Interviewer: This site on FlgN, a flagellar protein from Cellvibrio, is a helical surface where leucines and phenylalanines lie among glutamines and charged groups. How can a nanobody cover the greasy parts without leaving polar groups buried and unpaired?

The target sequence is: MTGSGHISRAQQLVQVAARDIEQDCTDYQCLQGLMQSLYEQLLLRNCEQIELLNQQILVLIDFISTRATRRRKILAAFAIPAAAGNQGIINLLCTLPDSAQLLARWSQLEGFVSETKALNERNGKLLAMHNEIIQQILGGQQAEQVYSPQYY

The starting nanobody is: QVQLVESGGGVVQPGRSLRLSCAASGSVSSILIMGWYRQAPGKQRELVASIIVYRDFTNYADSVKGRFTISRDNSKNTMYLQMNSLKPEDTAVYYCYALRKWDPSTSPPKPNSYWGQGTQVTVSS

Predicted complex (target, then binder):
């Protein structure tokens, strides 16, 4: 009959982690769509539209980063080292009643993260190619080739 | 599948206002972003305003900031664009846009983006 009105601090933290996984799944799917839209605008070289999409992307990245920091703190509260990585969060989720569903959701999130990284790399390569072409037009020398980027 | 239907376009004099509506139907619970694009004759389609619906975060092109306001009604199935202080350069076809969750489990994969048919806005004296 224990504790029908009591949720331990430990169980509260695990439930926060579970809710964060759901929020991450939503944010990563939105981010994938924005990154695909960004790719299309990069091909068109529409600078104003690129900037608008980047503003939305940065908002989502900030939310995701905040939850990633919280997840690390929750794992640390359970004495799970950062080196445990994926297994640490898996072990934590196994303590909840819906563990099978939550673990499936975590696996799906891993897929979304991998796909988002691939999209980001594609967009970065396209942007870098445009920058290289511009540098070649300017004669290729420019102090920027010998520069330290931190100046500008 | 999501369907988007715009309404509210028309011909108005400079300085006047219009309110565009976009009714969304279908898998509306899966929509992540809604927004308005416009395309003037001879120009590329451009984003005017958008909202990340589950975070209530709005974004506006510089050319419309302070004059246009994007909003949703209480039902969350209809989005509006309030366009105040209209200028001749606002003349364009306005398109409702939605981005939905990508579901790789469907076969074939569903499109991420949906567009309405467009509604004409003409600002002239």
């Amino acid at each position: 009959m224990t504790g029908s009105g009591h949720i331990s601090r430990a169980q509260q933290l695990v439930q926060v982690a579970a809710r964060d996984i759901e929020q991450d799944c939503t944010d990563y799917q939105c981010l994938q769509g924005l990154m695909q839209s960004l790719y299309e605008q990069l091909l068109l070289r529409n600078c104003e539209q690129i900037e608008l999409l980047n503003q939305q992307i940065l908002v989502l990245i900030d939310f995701i980063s905040t939850r990633a920091t919280r997840r690390r703190k929750i794992l640390a509260a359970f004495a799970i080292p950062a080196a445990a990585g994926n297994q640490g969060i898996i072990n934590l989720l196994c303590t909840l009643p819906d563990s099978a569903q939550l673990l499936a959701r975590w696996s799906q999130l891993e897929g979304f993260v991998s796909e988002t990284k691939a999209l980001n790399e594609r967009n970065g390569k396209l942007l870098a190619m445009h920058n290289e072409i511009i540098q070649q037009i300017l004669g290729g020398q420019q102090a920027e080739q010998v520069y330290s980027p931190q100046y500008y | 599948q999501v369907q988007l239907v715009e309404s509210g376009g028309g011909v108005v004099q400079p300085g006047r206002s219009l309110r565009l509506s976009c009714a969304a139907s279908g898998s509306v619970s899966s929509i992540l972003i809604m927004g308005w694009y416009r395309q003037a004759p001879g120009k590329q389609r451009e984003l005017v305003a958008s909202i990340i619906v589950y975070r209530d975060f709005t974004n506006y092109a510089d050319s419309v900031k302070g004059r246009f306001t994007i909003s949703r009604d209480n039902s969350k199935n209809t989005m509006y664009l309030q366009m105040n202080s209209l200028k001749p350069e606002d003349t364009a076809v306005y398109y409702c846009y939605a981005l939905r969750k990508w579901d790789p489990s469907t076969s074939p994969p569903k499109p991420n983006s949906y567009w309405g048919q467009g509604t004409q806005v003409t600002v002239s004296s």

Designer: Every structure and every shift in binding here comes from a computer's assessment of predicted interfaces, not from measurement. Numbering is sequential along each chain and follows no antibody scheme. Each step changes the binder, beginning from the best version so far, the working design.

Interviewer: The first step is Asn59→Trp/Tyr97→Leu. In CDR2, Asn59 rests on target Leu52 and hydrogen-bonds to its backbone, while Tyr97 in CDR3 grazes target Ser37.

Designer: The pair is predicted to be very harmful. No reliable pose emerges. Tryptophan may be too bulky to replace that backbone bond, though either change could be responsible.

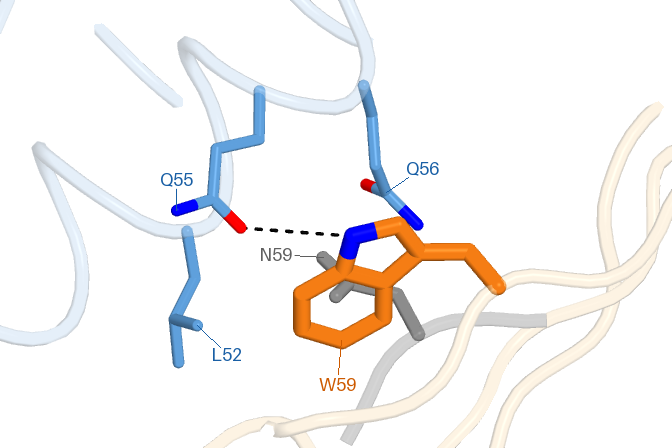
Asn59→Trp, with the old side chain gray, the new one orange, and target Leu52, Gln55 and Gln56 blue. In every panel, a dashed line is a polar contact in that particular model; the text goes by what most predictions agree on, which may be fewer bonds.

Interviewer: What about Leu32→Trp/Tyr54→Asp? Leu32 in CDR1 lies against target Gln29 and Cys30. Tyr54 in CDR2 touches target Thr26 and Cys30 and hydrogen-bonds to Asp27.

Designer: That is predicted to diminish binding sharply, and the binder's placement becomes uncertain. Aspartate could repel target Asp27, and tryptophan could crowd the helix.

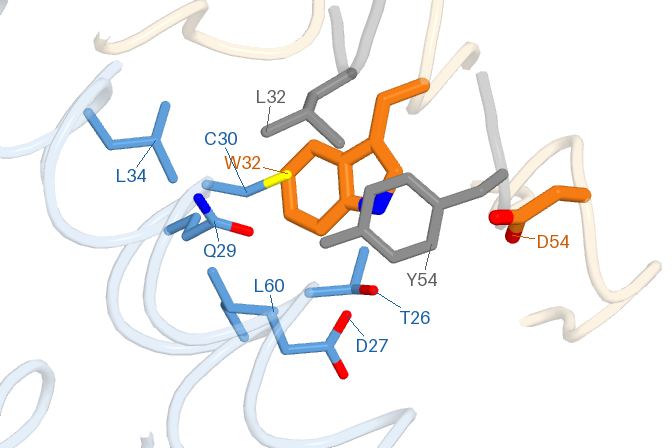
Leu32→Trp/Tyr54→Asp near target Thr26, Asp27, Gln29 and Cys30.

Interviewer: Next is Arg55→Tyr/Phe57→Tyr in CDR2. Arg55 forms a salt bridge with target Asp27, hydrogen-bonds to Gln23 and leans on Phe63, close to the target's Arg67. Phe57 covers target Val59.

Designer: This is predicted to boost binding greatly and becomes the working design. Tyr55 hydrogen-bonds to target Asp27 and Arg67 and lies against Asp27, Leu60 and Phe63. Tyr57 stays on target Val59, while binder Tyr54 trades target Thr26 and Asp27 for Gln23. Tyr55 probably relieves charge repulsion, its hydroxyl suiting both charges and its ring the greasy patch.

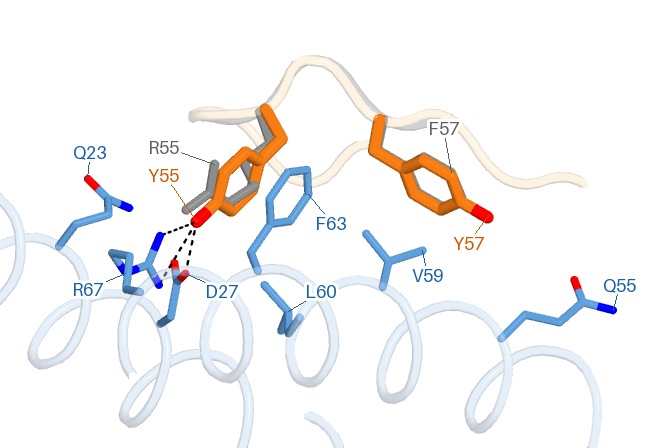
Arg55→Tyr/Phe57→Tyr with target Asp27, Val59, Leu60, Phe63 and Arg67.

Interviewer: And Ile52→Tyr/Asn59→Ile? Ile52 in CDR2 meets target Leu60. Besides holding target Leu52, Asn59 now touches Gln56 and hydrogen-bonds to Gln55.

Designer: Together they are predicted to be severely harmful, with no dependable pose. Isoleucine's side chain cannot hydrogen-bond, and tyrosine may not fit.

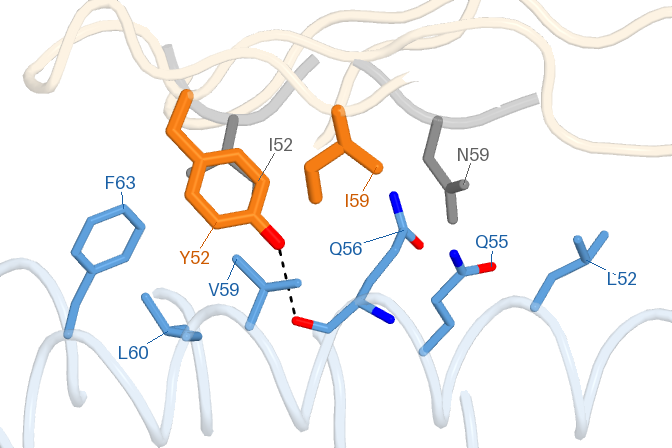
Ile52→Tyr/Asn59→Ile beside target Leu52, Gln55, Gln56 and Leu60.

Interviewer: Tyr57→Glu/Lys101→Val replaces the ring on target Val59 and a CDR3 lysine that brushes target Thr26 and Gln29.

Designer: It is predicted to diminish binding greatly. Glu57 still reaches target Val59 and Val101 meets Gln29, but the binder shifts and its Asn59 loses the bond to target Gln55. A carboxylate is plausibly a poor cover for valine.

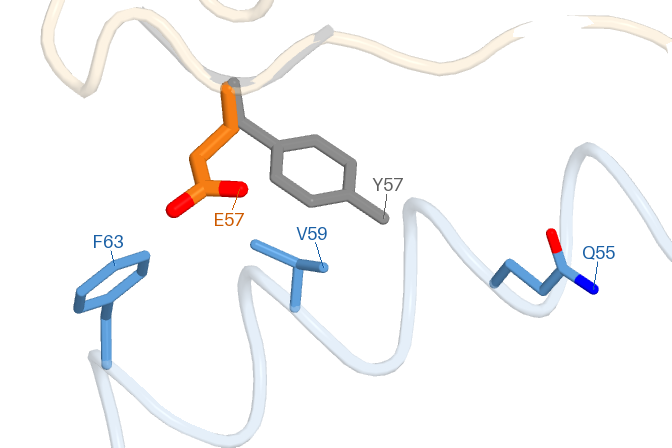
Tyr57→Glu near target Gln55, Val59 and Phe63.

Interviewer: How does Tyr55→Glu/Tyr57→Leu fare? Tyr55 bridges target Asp27 and Arg67, and Tyr57 sits on Val59.

Designer: This step is predicted to be very harmful, and no clear arrangement results. Glutamate might suit target Arg67, but it would also face Asp27 and offers Phe63 no ring.

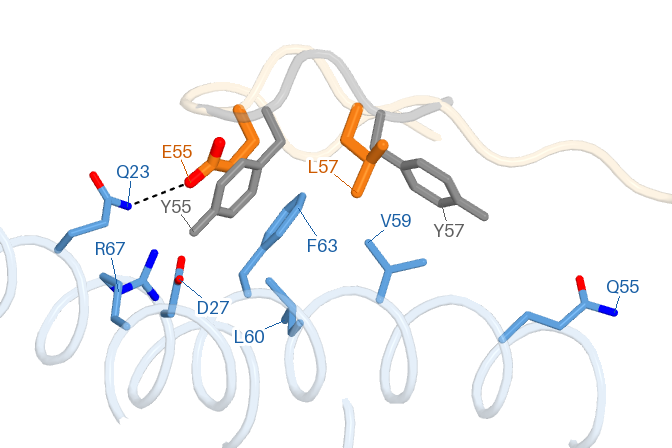
Tyr55→Glu/Tyr57→Leu with target Asp27, Val59, Phe63 and Arg67.

Interviewer: Consider Ile33→Phe/Ile52→Met. Ile33 in CDR1 nestles against target Cys30 and Leu34, and Ile52 against Leu60.

Designer: These changes are predicted to diminish binding steeply, leaving the pose unresolved. Both replacements are hydrophobic, so shape is the likelier problem.

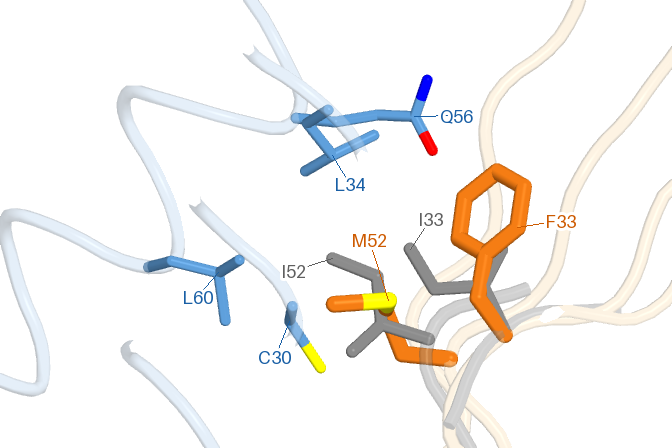
Ile33→Phe/Ile52→Met laid onto the earlier pose, by target Cys30, Leu34 and Leu60.

Interviewer: Tyr55→Glu/Pro111→His changes the bridge between target Asp27 and Arg67, plus a CDR3 proline skimming target Gln32.

Designer: It is predicted to be highly harmful. There is no trustworthy pose, and suspicion falls on Glu55 again, although it never appears alone.

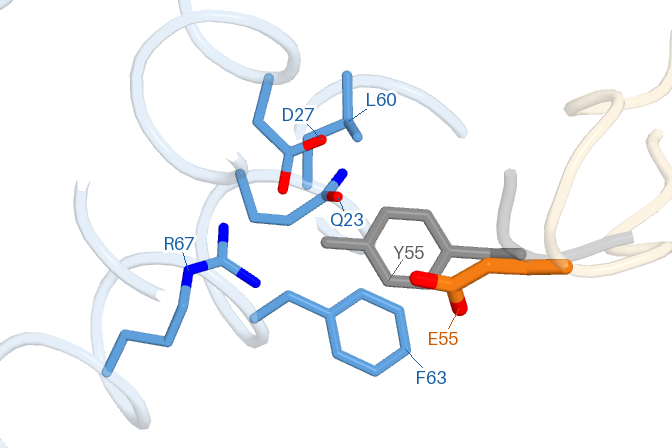
Tyr55→Glu laid onto the earlier pose, by target Asp27, Phe63 and Arg67.

Interviewer: What of Leu32→Phe/Lys101→Tyr? Leu32 contacts target Gln29 and Cys30, while Lys101 just reaches Thr26 and Gln29.

Designer: The combination is predicted to diminish binding drastically. Without a settled pose, I can only suggest that the rings crowd the same stretch of helix.

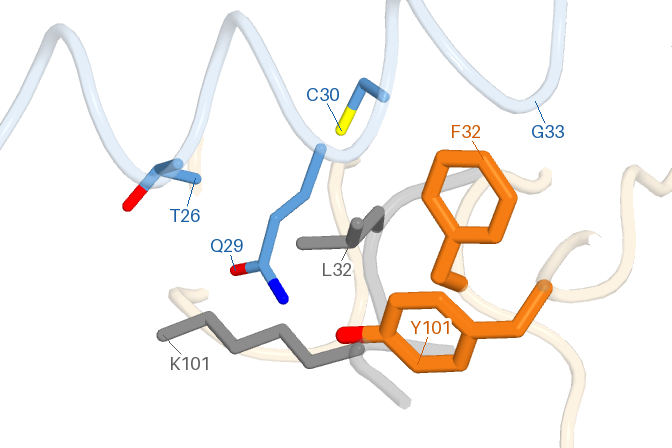
Leu32→Phe/Lys101→Tyr around target Thr26, Gln29, Cys30 and Gly33.

Interviewer: Now Tyr55→Leu/Tyr57→Trp. Tyr55 bonds to target Asp27 and Arg67 and covers Leu60 and Phe63, with Tyr57 on Val59.

Designer: They are predicted to be strongly harmful. Leu55 retains only target Phe63, while Trp57 spans Gln56 and Val59. Binder Glu46 also comes near the like-charged target Glu48. Losing Tyr55's hydrogen bonds probably outweighs the added packing.

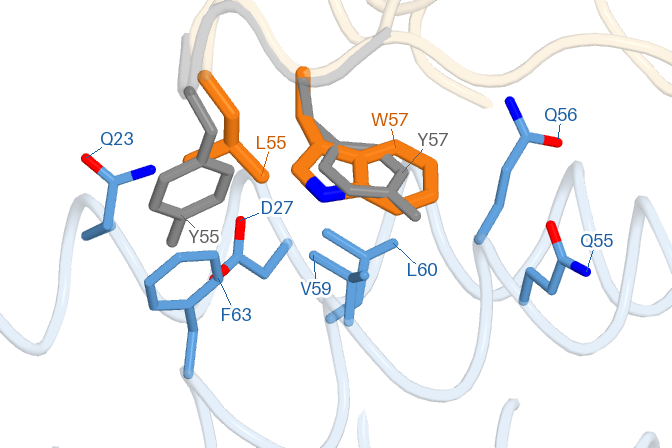
Tyr55→Leu/Tyr57→Trp with target Asp27, Gln56, Val59 and Phe63.

Interviewer: In Lys101→Arg/Pro111→Val, the lysine lightly touches target Thr26 and Gln29, and the proline Gln32.

Designer: This pair is predicted to be helpful and joins the working design. Arg101 hydrogen-bonds to target Thr26, Val111 settles on Gly33, and binder Trp102 meets Gln29. Binder Asp62 gains a backbone hydrogen bond with target Glu48, despite their like charges. A closer CDR3 fit may explain the gain.

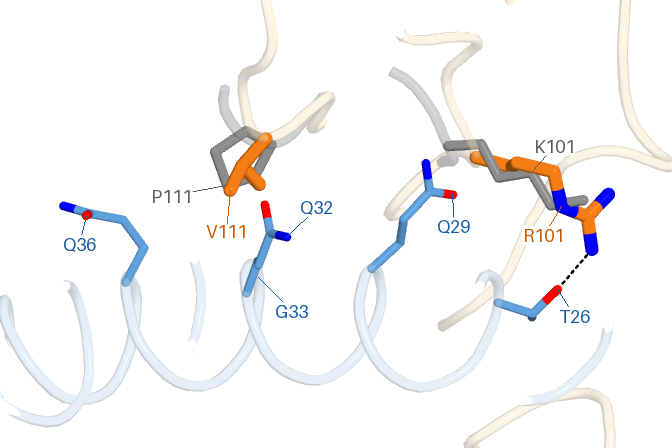
Lys101→Arg/Pro111→Val near target Thr26, Gln29, Gln32 and Gly33.

Interviewer: And Ser50→Val/Asn59→Arg? Ser50 in CDR2 hydrogen-bonds to target Gln56, and Asn59 to Gln55 and the Leu52 backbone.

Designer: That is predicted to diminish binding heavily, with no convincing pose. Valine lacks the hydroxyl, and arginine is probably too long to reproduce asparagine's bonds.

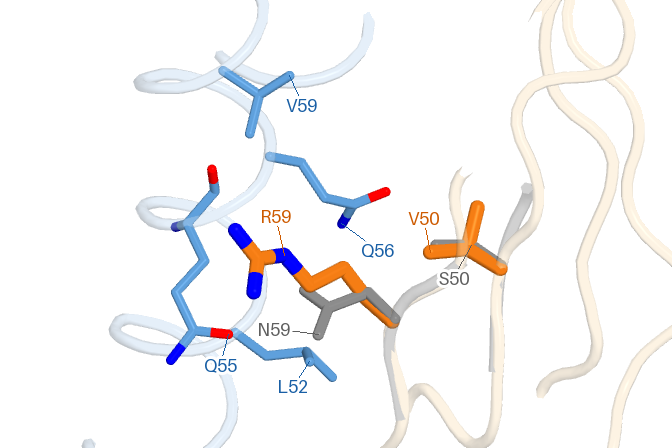
Ser50→Val/Asn59→Arg laid onto the earlier pose, by target Leu52, Gln55 and Gln56.

Interviewer: Ser105→Gly/Pro109→Thr lies in CDR3, where Ser105 grazes target Gln108 and Pro109 rests on Glu115.

Designer: It is predicted to be harmless but no better, so it is not kept. Thr109 and binder Pro108 touch target Glu115, Gly105 has no lasting partner, and binder Trp102 and Pro104 lose contacts. This stretch seems to contribute little.

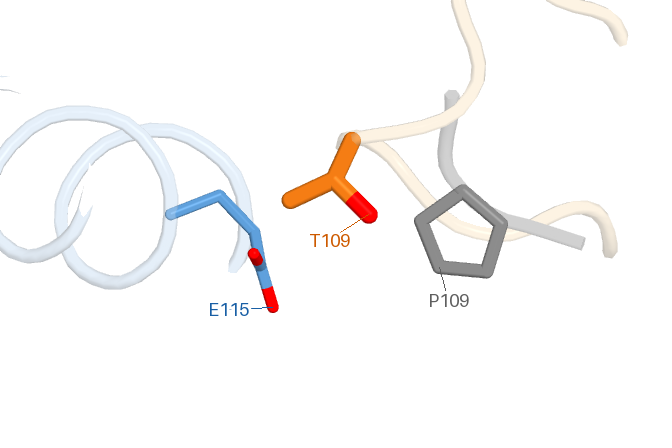
Pro109→Thr by target Glu115, with the old binder laid onto the new pose.

Interviewer: Then Arg101→Lys/Pro109→Leu, changing the residues that bond to target Thr26 and touch Glu115?

Designer: The step is predicted to leave binding about level, and the working design stands. Lys101 merely brushes target Thr26 and Gln29, and Leu109 finds no steady contact. The arginine's bond therefore looks dispensable.

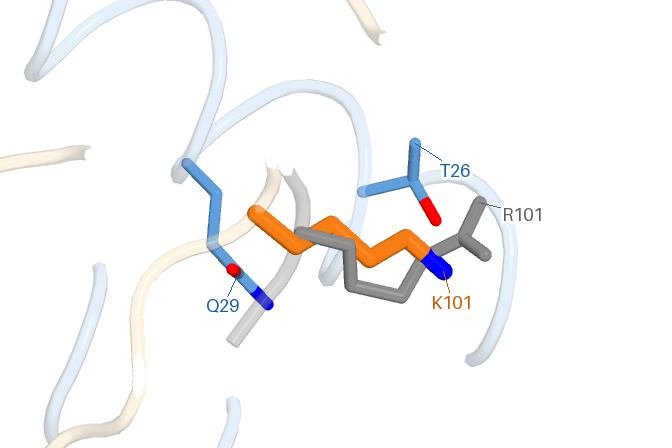
Arg101→Lys beside target Thr26 and Gln29.

Interviewer: Ser50→Leu/Asn59→Tyr changes the hydrogen-bond partners of target Gln56, Gln55 and the Leu52 backbone.

Designer: These are predicted to be very harmful, and the pose is indeterminate. Larger side chains may force apart surfaces that small polar ones let meet.

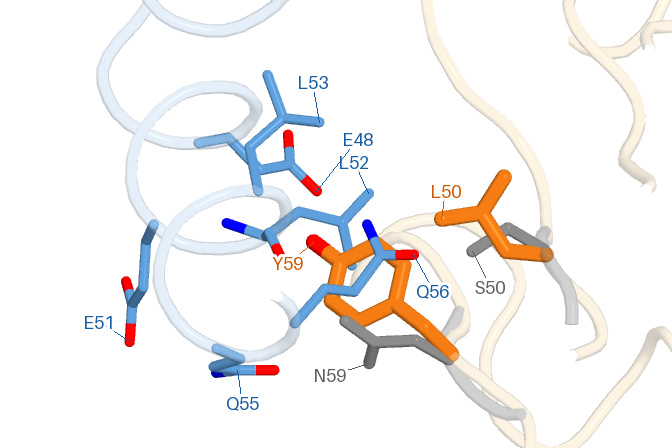
Ser50→Leu/Asn59→Tyr laid onto the earlier pose, by target Leu52, Gln55 and Gln56.

Interviewer: How about Tyr57→Phe/Val111→Asn? Tyr57 now lies on target Gln56 and Val59, and Val111 on Gly33.

Designer: The pair is predicted to be neutral and is not carried forward. Phe57 keeps target Val59, while Asn111 has no stable contact. The hydroxyl at 57 seems optional, which points to Tyr55 as the main source of their earlier joint gain.

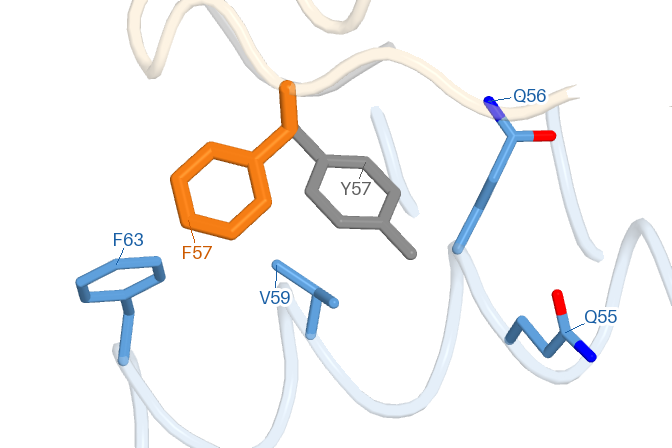
Tyr57→Phe near target Gln56 and Val59.

Interviewer: Take Ile52→Leu/Tyr57→His. Ile52 contacts target Gln56 and Leu60, and Tyr57 contacts Gln56 and Val59.

Designer: They are predicted to be harmless, without a gain, so neither is kept. The new leucine preserves isoleucine's contacts and His57 covers target Val59, although binder Asn59 and Asp62 lose bonds to target Gln55 and Glu48. Similar size and shape apparently suffice.

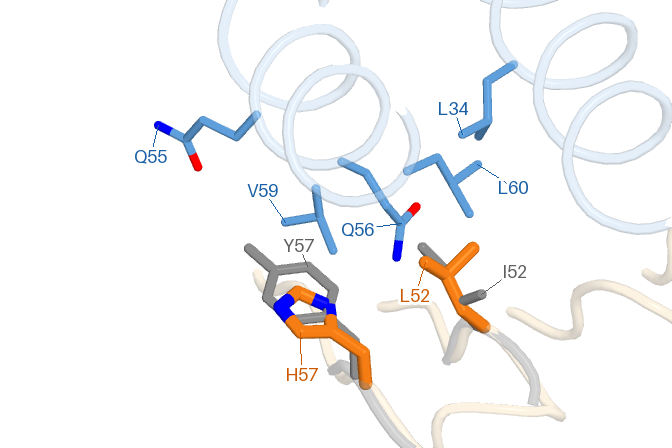
Ile52→Leu/Tyr57→His with target Gln56, Val59 and Leu60.

Interviewer: And Tyr54→Ser/Ser113→His? Tyr54 leans on target Gln23, while Ser113 in CDR3 has no steady target partner.

Designer: This is predicted to boost binding, and both changes enter the working design. Ser54 hydrogen-bonds to target Gln23, and His113 lies on Gly33 and hydrogen-bonds to Gln36. Binder Asp62 loses both its bond and its like-charge encounter with target Glu48. The new polar pairings probably help, but neither change can be credited alone.

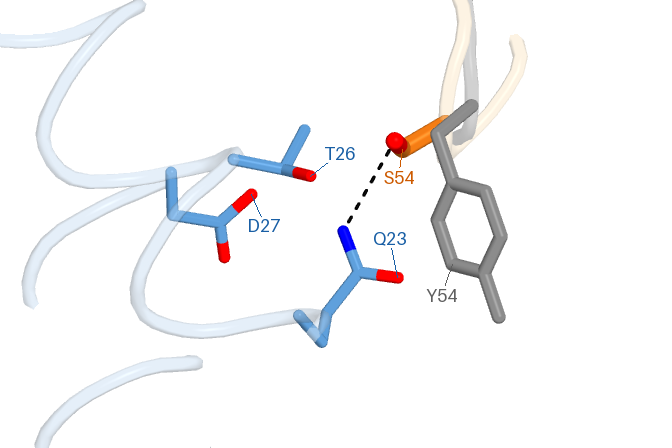
Tyr54→Ser beside target Gln23, Thr26 and Asp27.

Interviewer: Which design comes out best overall?

Designer: That one, carrying Tyr54→Ser/Arg55→Tyr/Phe57→Tyr/Lys101→Arg/Pro111→Val/Ser113→His. It is predicted to bind far better than the start, and its sequence is: QVQLVESGGGVVQPGRSLRLSCAASGSVSSILIMGWYRQAPGKQRELVASIIVSYDYTNYADSVKGRFTISRDNSKNTMYLQMNSLKPEDTAVYYCYALRRWDPSTSPPKVNHYWGQGTQVTVSS

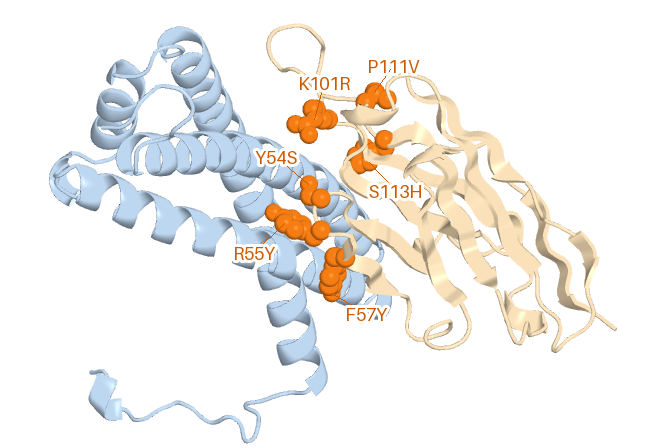
The whole final complex, with the target pale blue, the binder pale orange and side chains that differ from the start as orange spheres.

Interviewer: So what does this target want from a binder?

Designer: Since the changes come in pairs, preferences at single positions are inferences. The predictions favor a CDR2 built around Tyr55, which links target Asp27 and Arg67 while covering Leu60 and Phe63. They favor small, polar Ser50 and Asn59 facing target Gln56 and the Leu52 backbone, branched aliphatic side chains at binder positions 32, 33 and 52, and a modest ring at 57 over target Val59. Hydrogen-bonding Ser54 and His113 are favored together, as is Arg101 with Val111, though neither of the latter looks essential. Binder positions 105 and 109 appear tolerant. The predictions argue against acidic side chains at binder positions 54, 55 and 57, aromatic bulk at 32, 33 and 52, and larger or greasier residues at 50 and 59.